# Edits to an 89-residue minibinder against an AraC-like ligand binding domain-containing protein

The starting design was a minibinder of helices, strands and loops, set against an AraC-like ligand binding domain-containing protein from Bacteroidota. All structures were modeled, so every effect on binding is a prediction, not a measurement.

Target sequence: MQESPPPWHYRELPLIGQLFISRMGYYPKALHHYYQRPSGISQAILLYCTDGQGWIELGDNIMQVHPGEIFILPTEMPHSYGADQKNPWSIYWMHLADQ

Starting design: QKFTLIILKKFFRIRLDQDDLDKIRSLSPSSILKASKEIFKIFISAILKKSGNNNEVKVVISGSYDDDDDDDDDGGGSVSFRFRIEILQ

The two are predicted to dock like this:
Amino acid sequence: MQESPPPWHYRELPLIGQLFISRMGYYPKALHHYYQRPSGISQAILLYCTDGQGWIELGDNIMQVHPGEIFILPTEMPHSYGADQKNPWSIYWMHLADQ
Amino acid sequence: QKFTLIILKKFFRIRLDQDDLDKIRSLSPSSILKASKEIFKIFISAILKKSGNNNEVKVVISGSYDDDDDDDDDGGGSVSFRFRIEILQ
Repeated sequence: MQESPPPWHYRELPLIGQLFISRMGYYPKALHHYYQRPSGISQAILLYCTDGQGWIELGDNIMQVHPGEIFILPTEMPHSYGADQKNPWSIYWMHLADQ
Repeated sequence: QKFTLIILKKFFRIRLDQDDLDKIRSLSPSSILKASKEIFKIFISAILKKSGNNNEVKVVISGSYDDDDDDDDDGGGSVSFRFRIEILQ
């Protein structure tokens, strides 16, 4: 198979960054799941709700979490989150760092 | 480096399209590492699309698996990835 990409593409494929997932997990129907980090933590947090509902509080904002959205909570930012009591979320989570 | 800082320092709320939702529904939590890799790839691709990037984007994930479950009681472990983002034009 003969493929010849345009020449300008060879020079512009930079490595953009490295990230580590330092911890990861999945909690099904996490009825009592609740975390509060009043000073944040040094790692960012990726949350993906697969079923059920939950909430995220970030600064002064409270957001309802439903399936179909990925959330990233930044480093060092105060936050809390938890599962809805009546329809608790099932959730993938991971901590992201650059070291 | 700059892209890494944006990911770590910004709040993101990304609504997935149907193709990405279908990919995630096929994942099994019995393989947390595999599922997490795929979710992360979907997230990165979605961010690049939202920033108006018309270029084809290749997410290359390479990593060392470090199972430090040494004597852990909760069954958890520390797993790390190294990944690289390449922009194809």

The binder's first helix lay against target L19 and T75, and its first strand paired with target I70 and I72. Its third helix covered a largely nonpolar surface including target M24, L46, Y92 and M94, while its C-terminal strand reached target L13 and I16. Each step edited the parent sequence, the best design up to that point.

## 1. K2M+L88V

I'd call K2M+L88V neutral for predicted binding. Binder position 2, in the first helix, had no stable target contact as lysine or methionine. In the C-terminal strand, the shorter V88 touched target L15 instead of L13, apparently an even trade of nonpolar partners. The starting design remained the parent sequence.

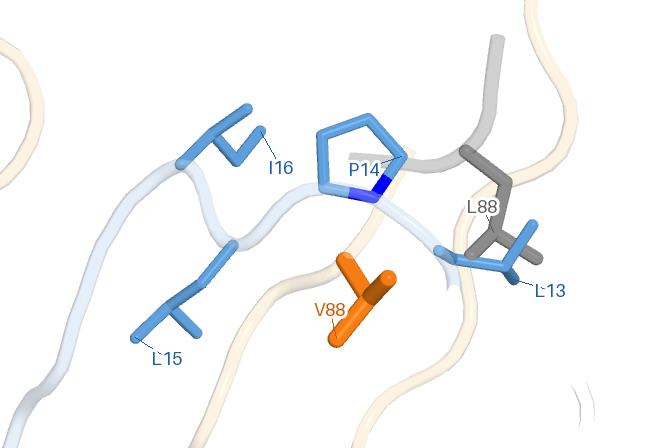
L88V near target L13, P14, L15 and I16, with the old binder overlaid on the new pose, the old side chain gray, the new one orange and target residues blue. Here and below, any dashes link polar atoms that lie close in one sampled model; the discussion ignores those that don't recur across predictions.

## 2. F11A+F43L

F11A+F43L may leave the binder about as potent as the parent sequence, according to the prediction. Binder F11, in a loop, had contacted target L58, M63, F71, L73 and P74, whereas alanine reached only P74. In the third helix, L43 kept target L46 and I70 and exchanged I72 for Y48. The binder shifted and formed new hydrogen bonds at its N-terminal end, possibly offsetting the lost aromatic surface. Neither edit was kept.

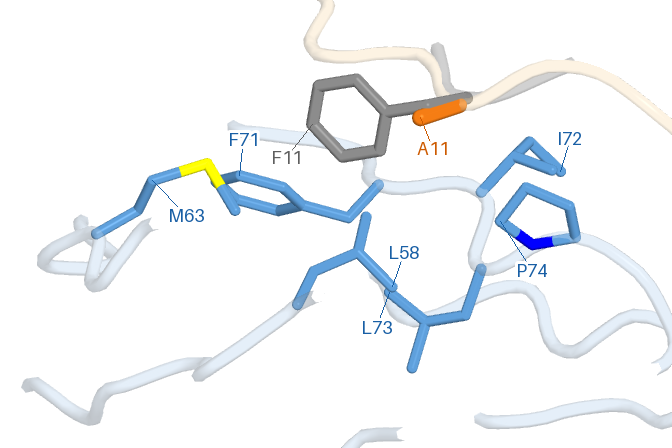
F11A beside target L58, M63, F71, L73 and P74.

## 3. F12L+F83L

In simulations of the complex, the F12L+F83L variant was predicted to bind about as favorably as the parent sequence. In the first strand, binder L12 preserved both backbone pairing and side-chain contact with target I72, suggesting that a ring was unnecessary. In the C-terminal strand, F83 had only grazed target L19, while L83 paired with its backbone and touched target I21. Contacts with target M24 and Q64 were lost elsewhere, and the pair was not retained.

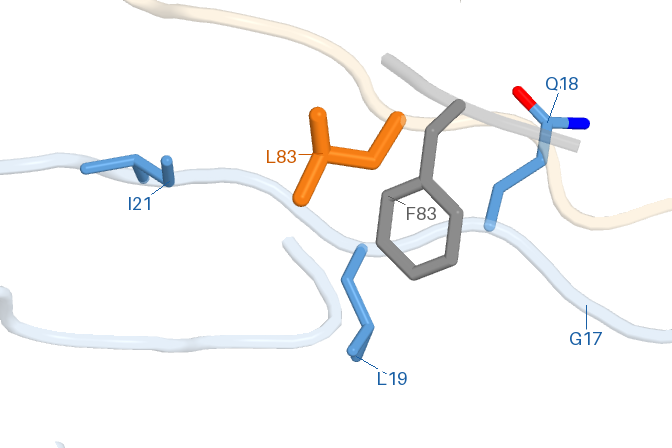
F83L with target G17, Q18, L19 and I21.

## 4. L8I+D69E

The modeled complex suggested that L8I+D69E tightened binding. Binder I8, in the first helix, kept leucine's backbone hydrogen bond to target T75 and its contacts with L96 and D98, but lay against A44 and T75 instead of L19 and A97. Binder loop position 69 had no lasting contact before or after. A better fit of the branched isoleucine is plausible, although the edits were not separated. This variant became the parent sequence.

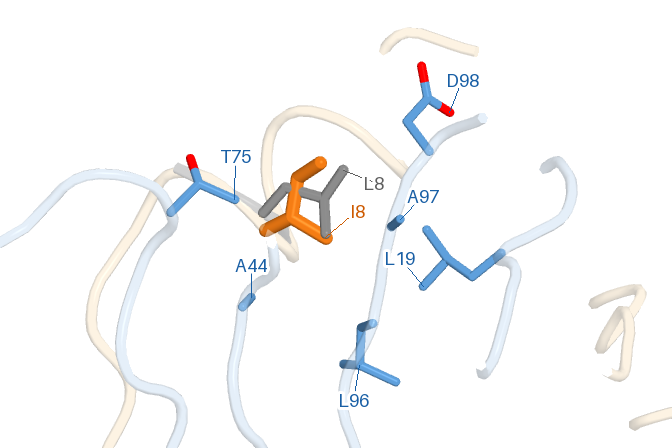
L8I among target L19, A44, T75, L96, A97 and D98.

## 5. K2S+D74G

After K2S+D74G, the predicted affinity was lower. Neither binder position, one in the first helix and one in the acidic loop, held a stable target contact before or after, so contacts did not explain the decline. Both edits were discarded.

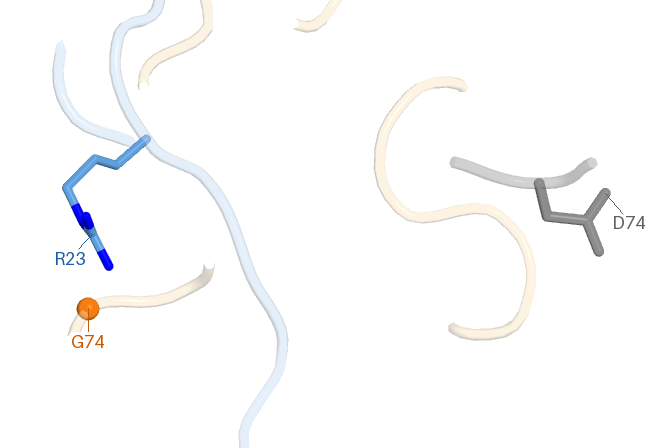
D74G near target R23, with the old binder overlaid on the new pose.

## 6. Q1E+F3Y

I'd call Q1E+F3Y a loser for predicted binding. Binder E1 gained a backbone hydrogen bond to target I16, which glutamine had only brushed. However, F3 in the first helix had rested on I16, and Y3 did not. The added hydroxyl may have suited this nonpolar spot poorly, though the new charge at binder position 1 could also have mattered. The parent sequence stood.

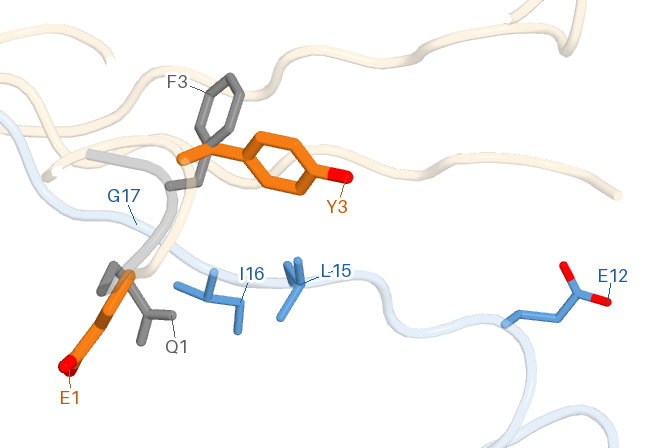
Q1E and F3Y near target E12, L15, I16 and G17.

## 7. T4L+I32P

T4L+I32P was predicted to render the binder less potent. In the first helix, L4 kept target Q18 and L19 and traded G17 for L15. In the third helix, I32 had covered target M24, G25 and Y26, but proline merely skimmed Y26 and Y92, and the binder moved. Proline offers less nonpolar reach and can distort a helix, either of which may have contributed. The pair was dropped.

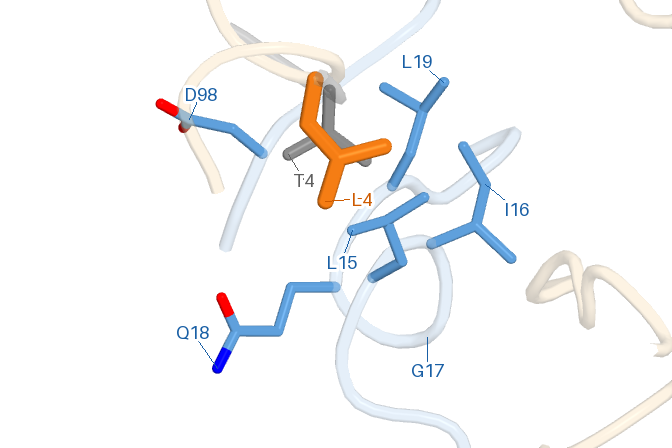
T4L beside target L15, G17, Q18, L19 and D98.

## 8. I8M+K10Y

In simulations, the I8M+K10Y variant was predicted to bind less favorably than the parent sequence. Binder M8 kept the backbone bond to target T75, added L19 and A97, and released D98. Loop residue K10 had been marginally close to target I72 and P74; Y10 touched target P6 instead, and neighboring binder F11 lost P74. Flexible methionine may have fitted less snugly than isoleucine, or tyrosine may have disturbed the loop. Neither was carried forward.

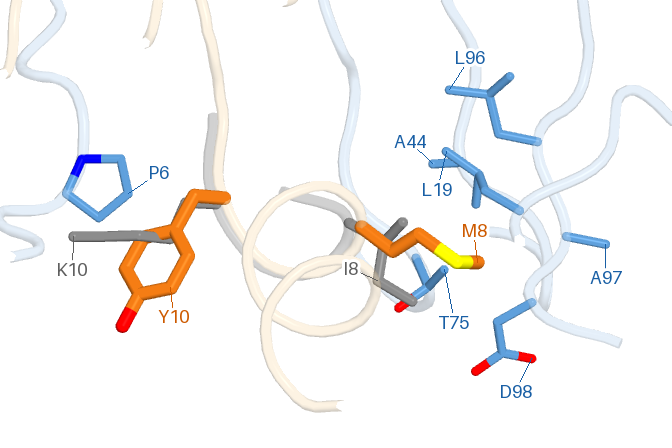
I8M and K10Y with target P6, L19, A44, T75, L96, A97 and D98.

## 9. F83L+E86T

The modeled complex suggested that F83L+E86T strengthened binding. In the parent sequence, binder F83 paired with the backbone of target L19 and leaned on I21. L83 paired with I21 instead, replacing binder F81 there, which implied a changed register of the C-terminal strand. Binder E86 had no stable contact, whereas T86 lightly touched target L15, G17 and Q18.

Threonine favors strands and may have supported this alignment. F83L had appeared without benefit in step 3, but with a different partner and parent sequence, so neither edit could take sole credit. Both entered the new parent sequence.

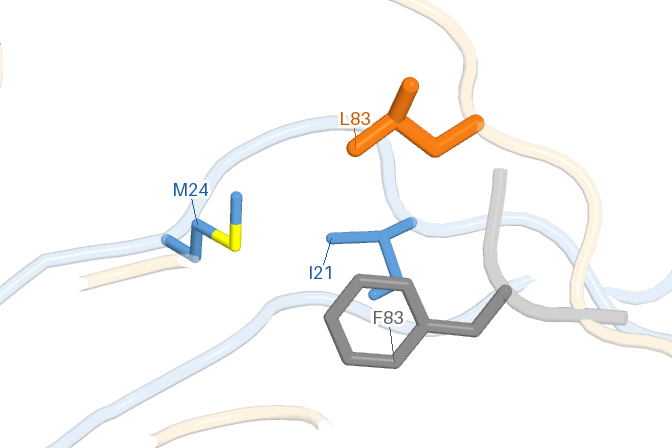
F83L near target I21 and M24, with the old binder overlaid on the new pose.

## 10. F12N+Q89M

After F12N+Q89M, the computed affinity was far lower. Binder N12 kept the backbone pairing with target I72, added a hydrogen bond to that backbone and touched L58, but lost the nonpolar contact with I72. At the C-terminus, M89 reproduced glutamine's contacts with target P14 and I16. Since leucine had been tolerated at binder position 12, loss of hydrophobic character there was the likelier cause. The variant was discarded.

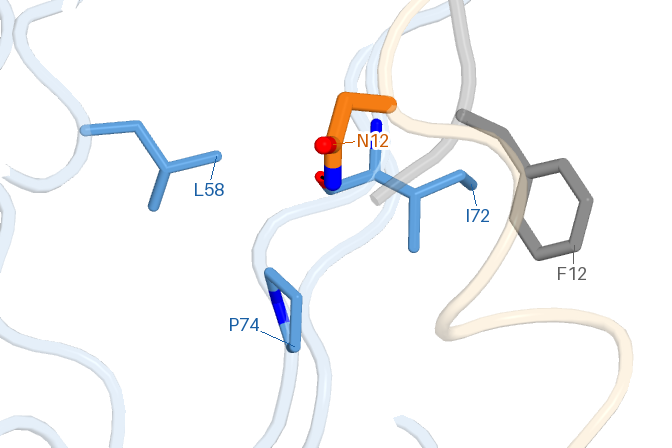
F12N beside target L58, I72 and P74.

## 11. D72E+D73G

I'd call D72E+D73G neutral for modeled binding. In the binder's acidic loop, D72 had grazed target Y35 and W93, and D73 had grazed R23, Y27 and Y35. Neither replacement held a stable contact, suggesting that these glancing interactions contributed little. The parent sequence was unchanged.

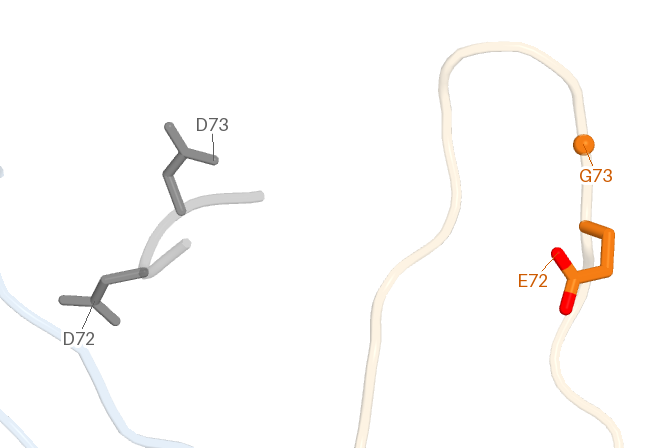
D72E and D73G, with the old binder overlaid on the new pose and no target residue near enough to draw.

## 12. S36Y+D74G

S36Y+D74G was expected to make the binder less potent. In the third helix, S36 had only skirted target M24 and M94. Tyrosine contacted both, along with G25 and Y92, and hydrogen-bonded to the backbones of G25 and W93. Yet binder P29 lost target Y26 and binder I32 lost M24, so the bulky ring may have displaced its neighbors. Binder position 74 again made no stable contact. The edits were not kept.

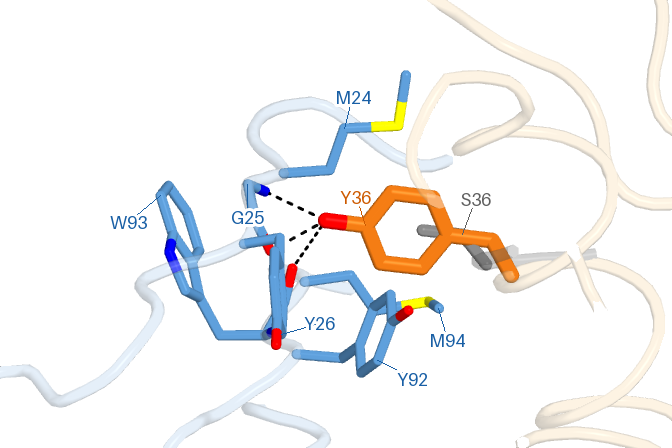
S36Y among target M24, G25, Y26, Y92, W93 and M94.

## 13. T4L+I85A

In simulations, the T4L+I85A variant had a less favorable computed affinity than the parent sequence. Binder L4 gained target G17 but lacked threonine's hydrogen bond to the Q18 backbone and its contact with D98. In the C-terminal strand, A85 still paired with target L19 but lost isoleucine's side-chain contacts with L19 and I21. Either loss could have mattered, as T4L was tested only in pairs. The parent sequence was retained.

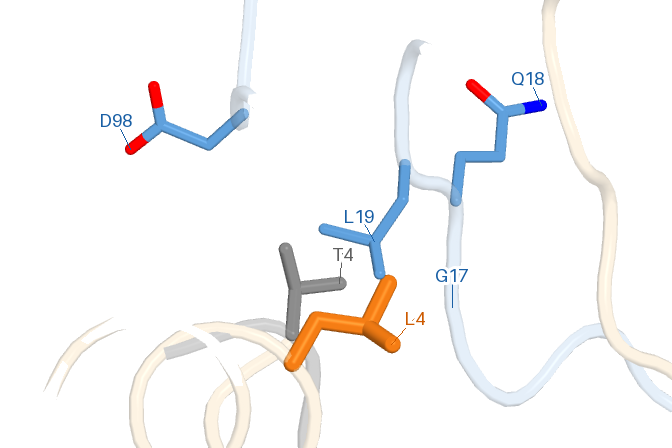
T4L beside target G17, Q18, L19 and D98.

## 14. D73G+I87D

The modeled complex suggested that D73G+I87D greatly loosened binding. Binder I87, in the C-terminal strand, had paired with the backbones of target I16 and G17 and nestled against I16, G17 and L19. Aspartate kept none of this, and the binder repositioned. D73G again removed only faint loop contacts and had been tolerated in step 11, so placing a charge at this nonpolar site was the probable cause. The variant was rejected.

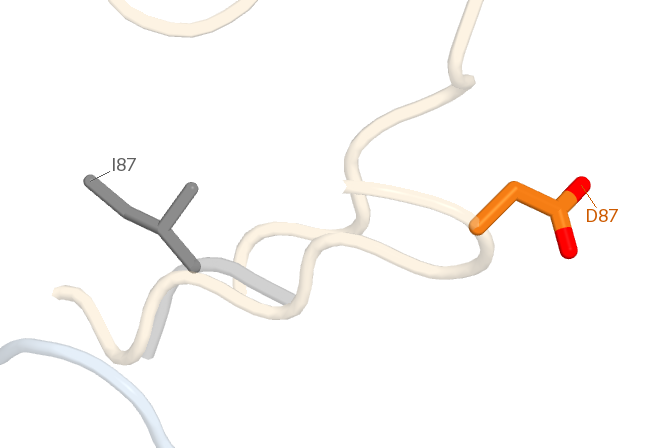
I87D, with the old binder overlaid on the new pose and no target residue close enough to show.

## 15. P29K+F40A

After P29K+F40A, the predicted affinity was lower. Binder loop residue P29 had rested against target Y26, which lysine did not engage. In the third helix, F40 had spanned target L19 and L96, whereas alanine touched only M94. Binder I32 also lost target M24 and G25. Both edits removed nonpolar contact, and either may have been responsible. Neither was kept.

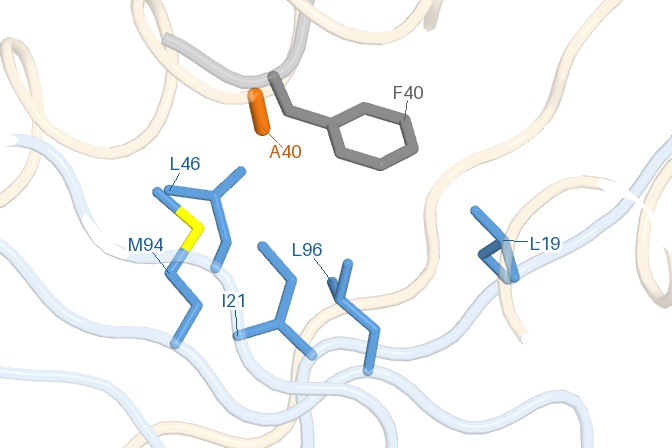
F40A among target L19, I21, L46, M94 and L96.

## 16. D72E+D74G

I'd call D72E+D74G neutral for predicted binding. Binder E72 gave up faint contacts with target Y35 and W93, and position 74 stayed unengaged. This tolerance of D74G pointed toward K2S and S36Y as the liabilities in steps 5 and 12, although step 5 had a different parent sequence. The pair was not adopted.

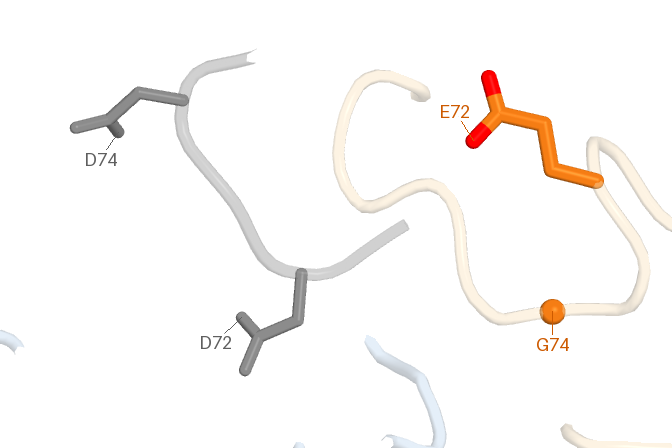
D72E and D74G, with the old binder overlaid on the new pose and no target residue within drawing range.

## Final design and target preferences

The best design, from step 9, carried L8I+D69E+F83L+E86T. It was predicted to bind far better than the starting design, with a confidently modeled interface.

Final design: QKFTLIIIKKFFRIRLDQDDLDKIRSLSPSSILKASKEIFKIFISAILKKSGNNNEVKVVISGSYDDDEDDDDDGGGSVSFRLRITILQ

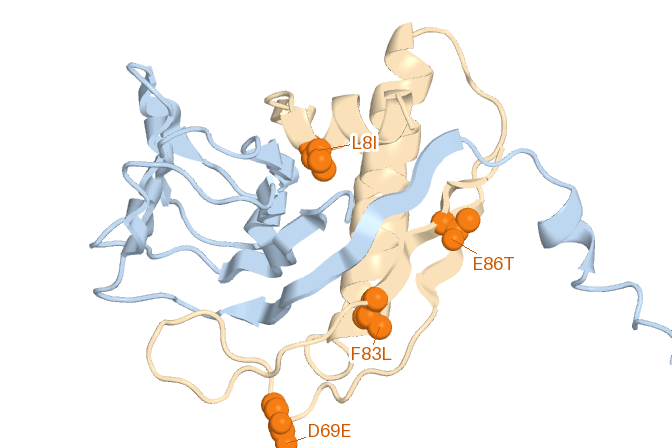
The final complex, with the target pale blue, the binder pale orange and side chains differing from the start shown as orange spheres.

The predictions favored backbone pairing along two target stretches, G68 to I72 and P14 to I21, supported by nonpolar side chains. The strongest evidence was for phenylalanine or leucine at binder position 12, against target I72, and isoleucine at binder position 87, against target I16 and L19. Binder L83, I85 and T86 completed the favored C-terminal strand.

In the binder's helices, the favored designs held F3 against target I16, T4 hydrogen-bonded to target Q18, and I8 between target A44 and L96. Binder P29, I32 and F40 covered the surface formed by target L19, M24, Y26 and L96, with a small residue at binder position 36. Binder R13 and R15 formed salt bridges with target E69 but were never edited. Binder positions 72 to 74 tolerated the changes tried, as did 11 and 43 together.

The predictions argued against polar or charged residues at the nonpolar strand sites, trimming binder I85 or F40 to alanine, proline at binder position 32, and added bulk at 4 or 36. Because edits came in pairs, each of these assignments remains an inference.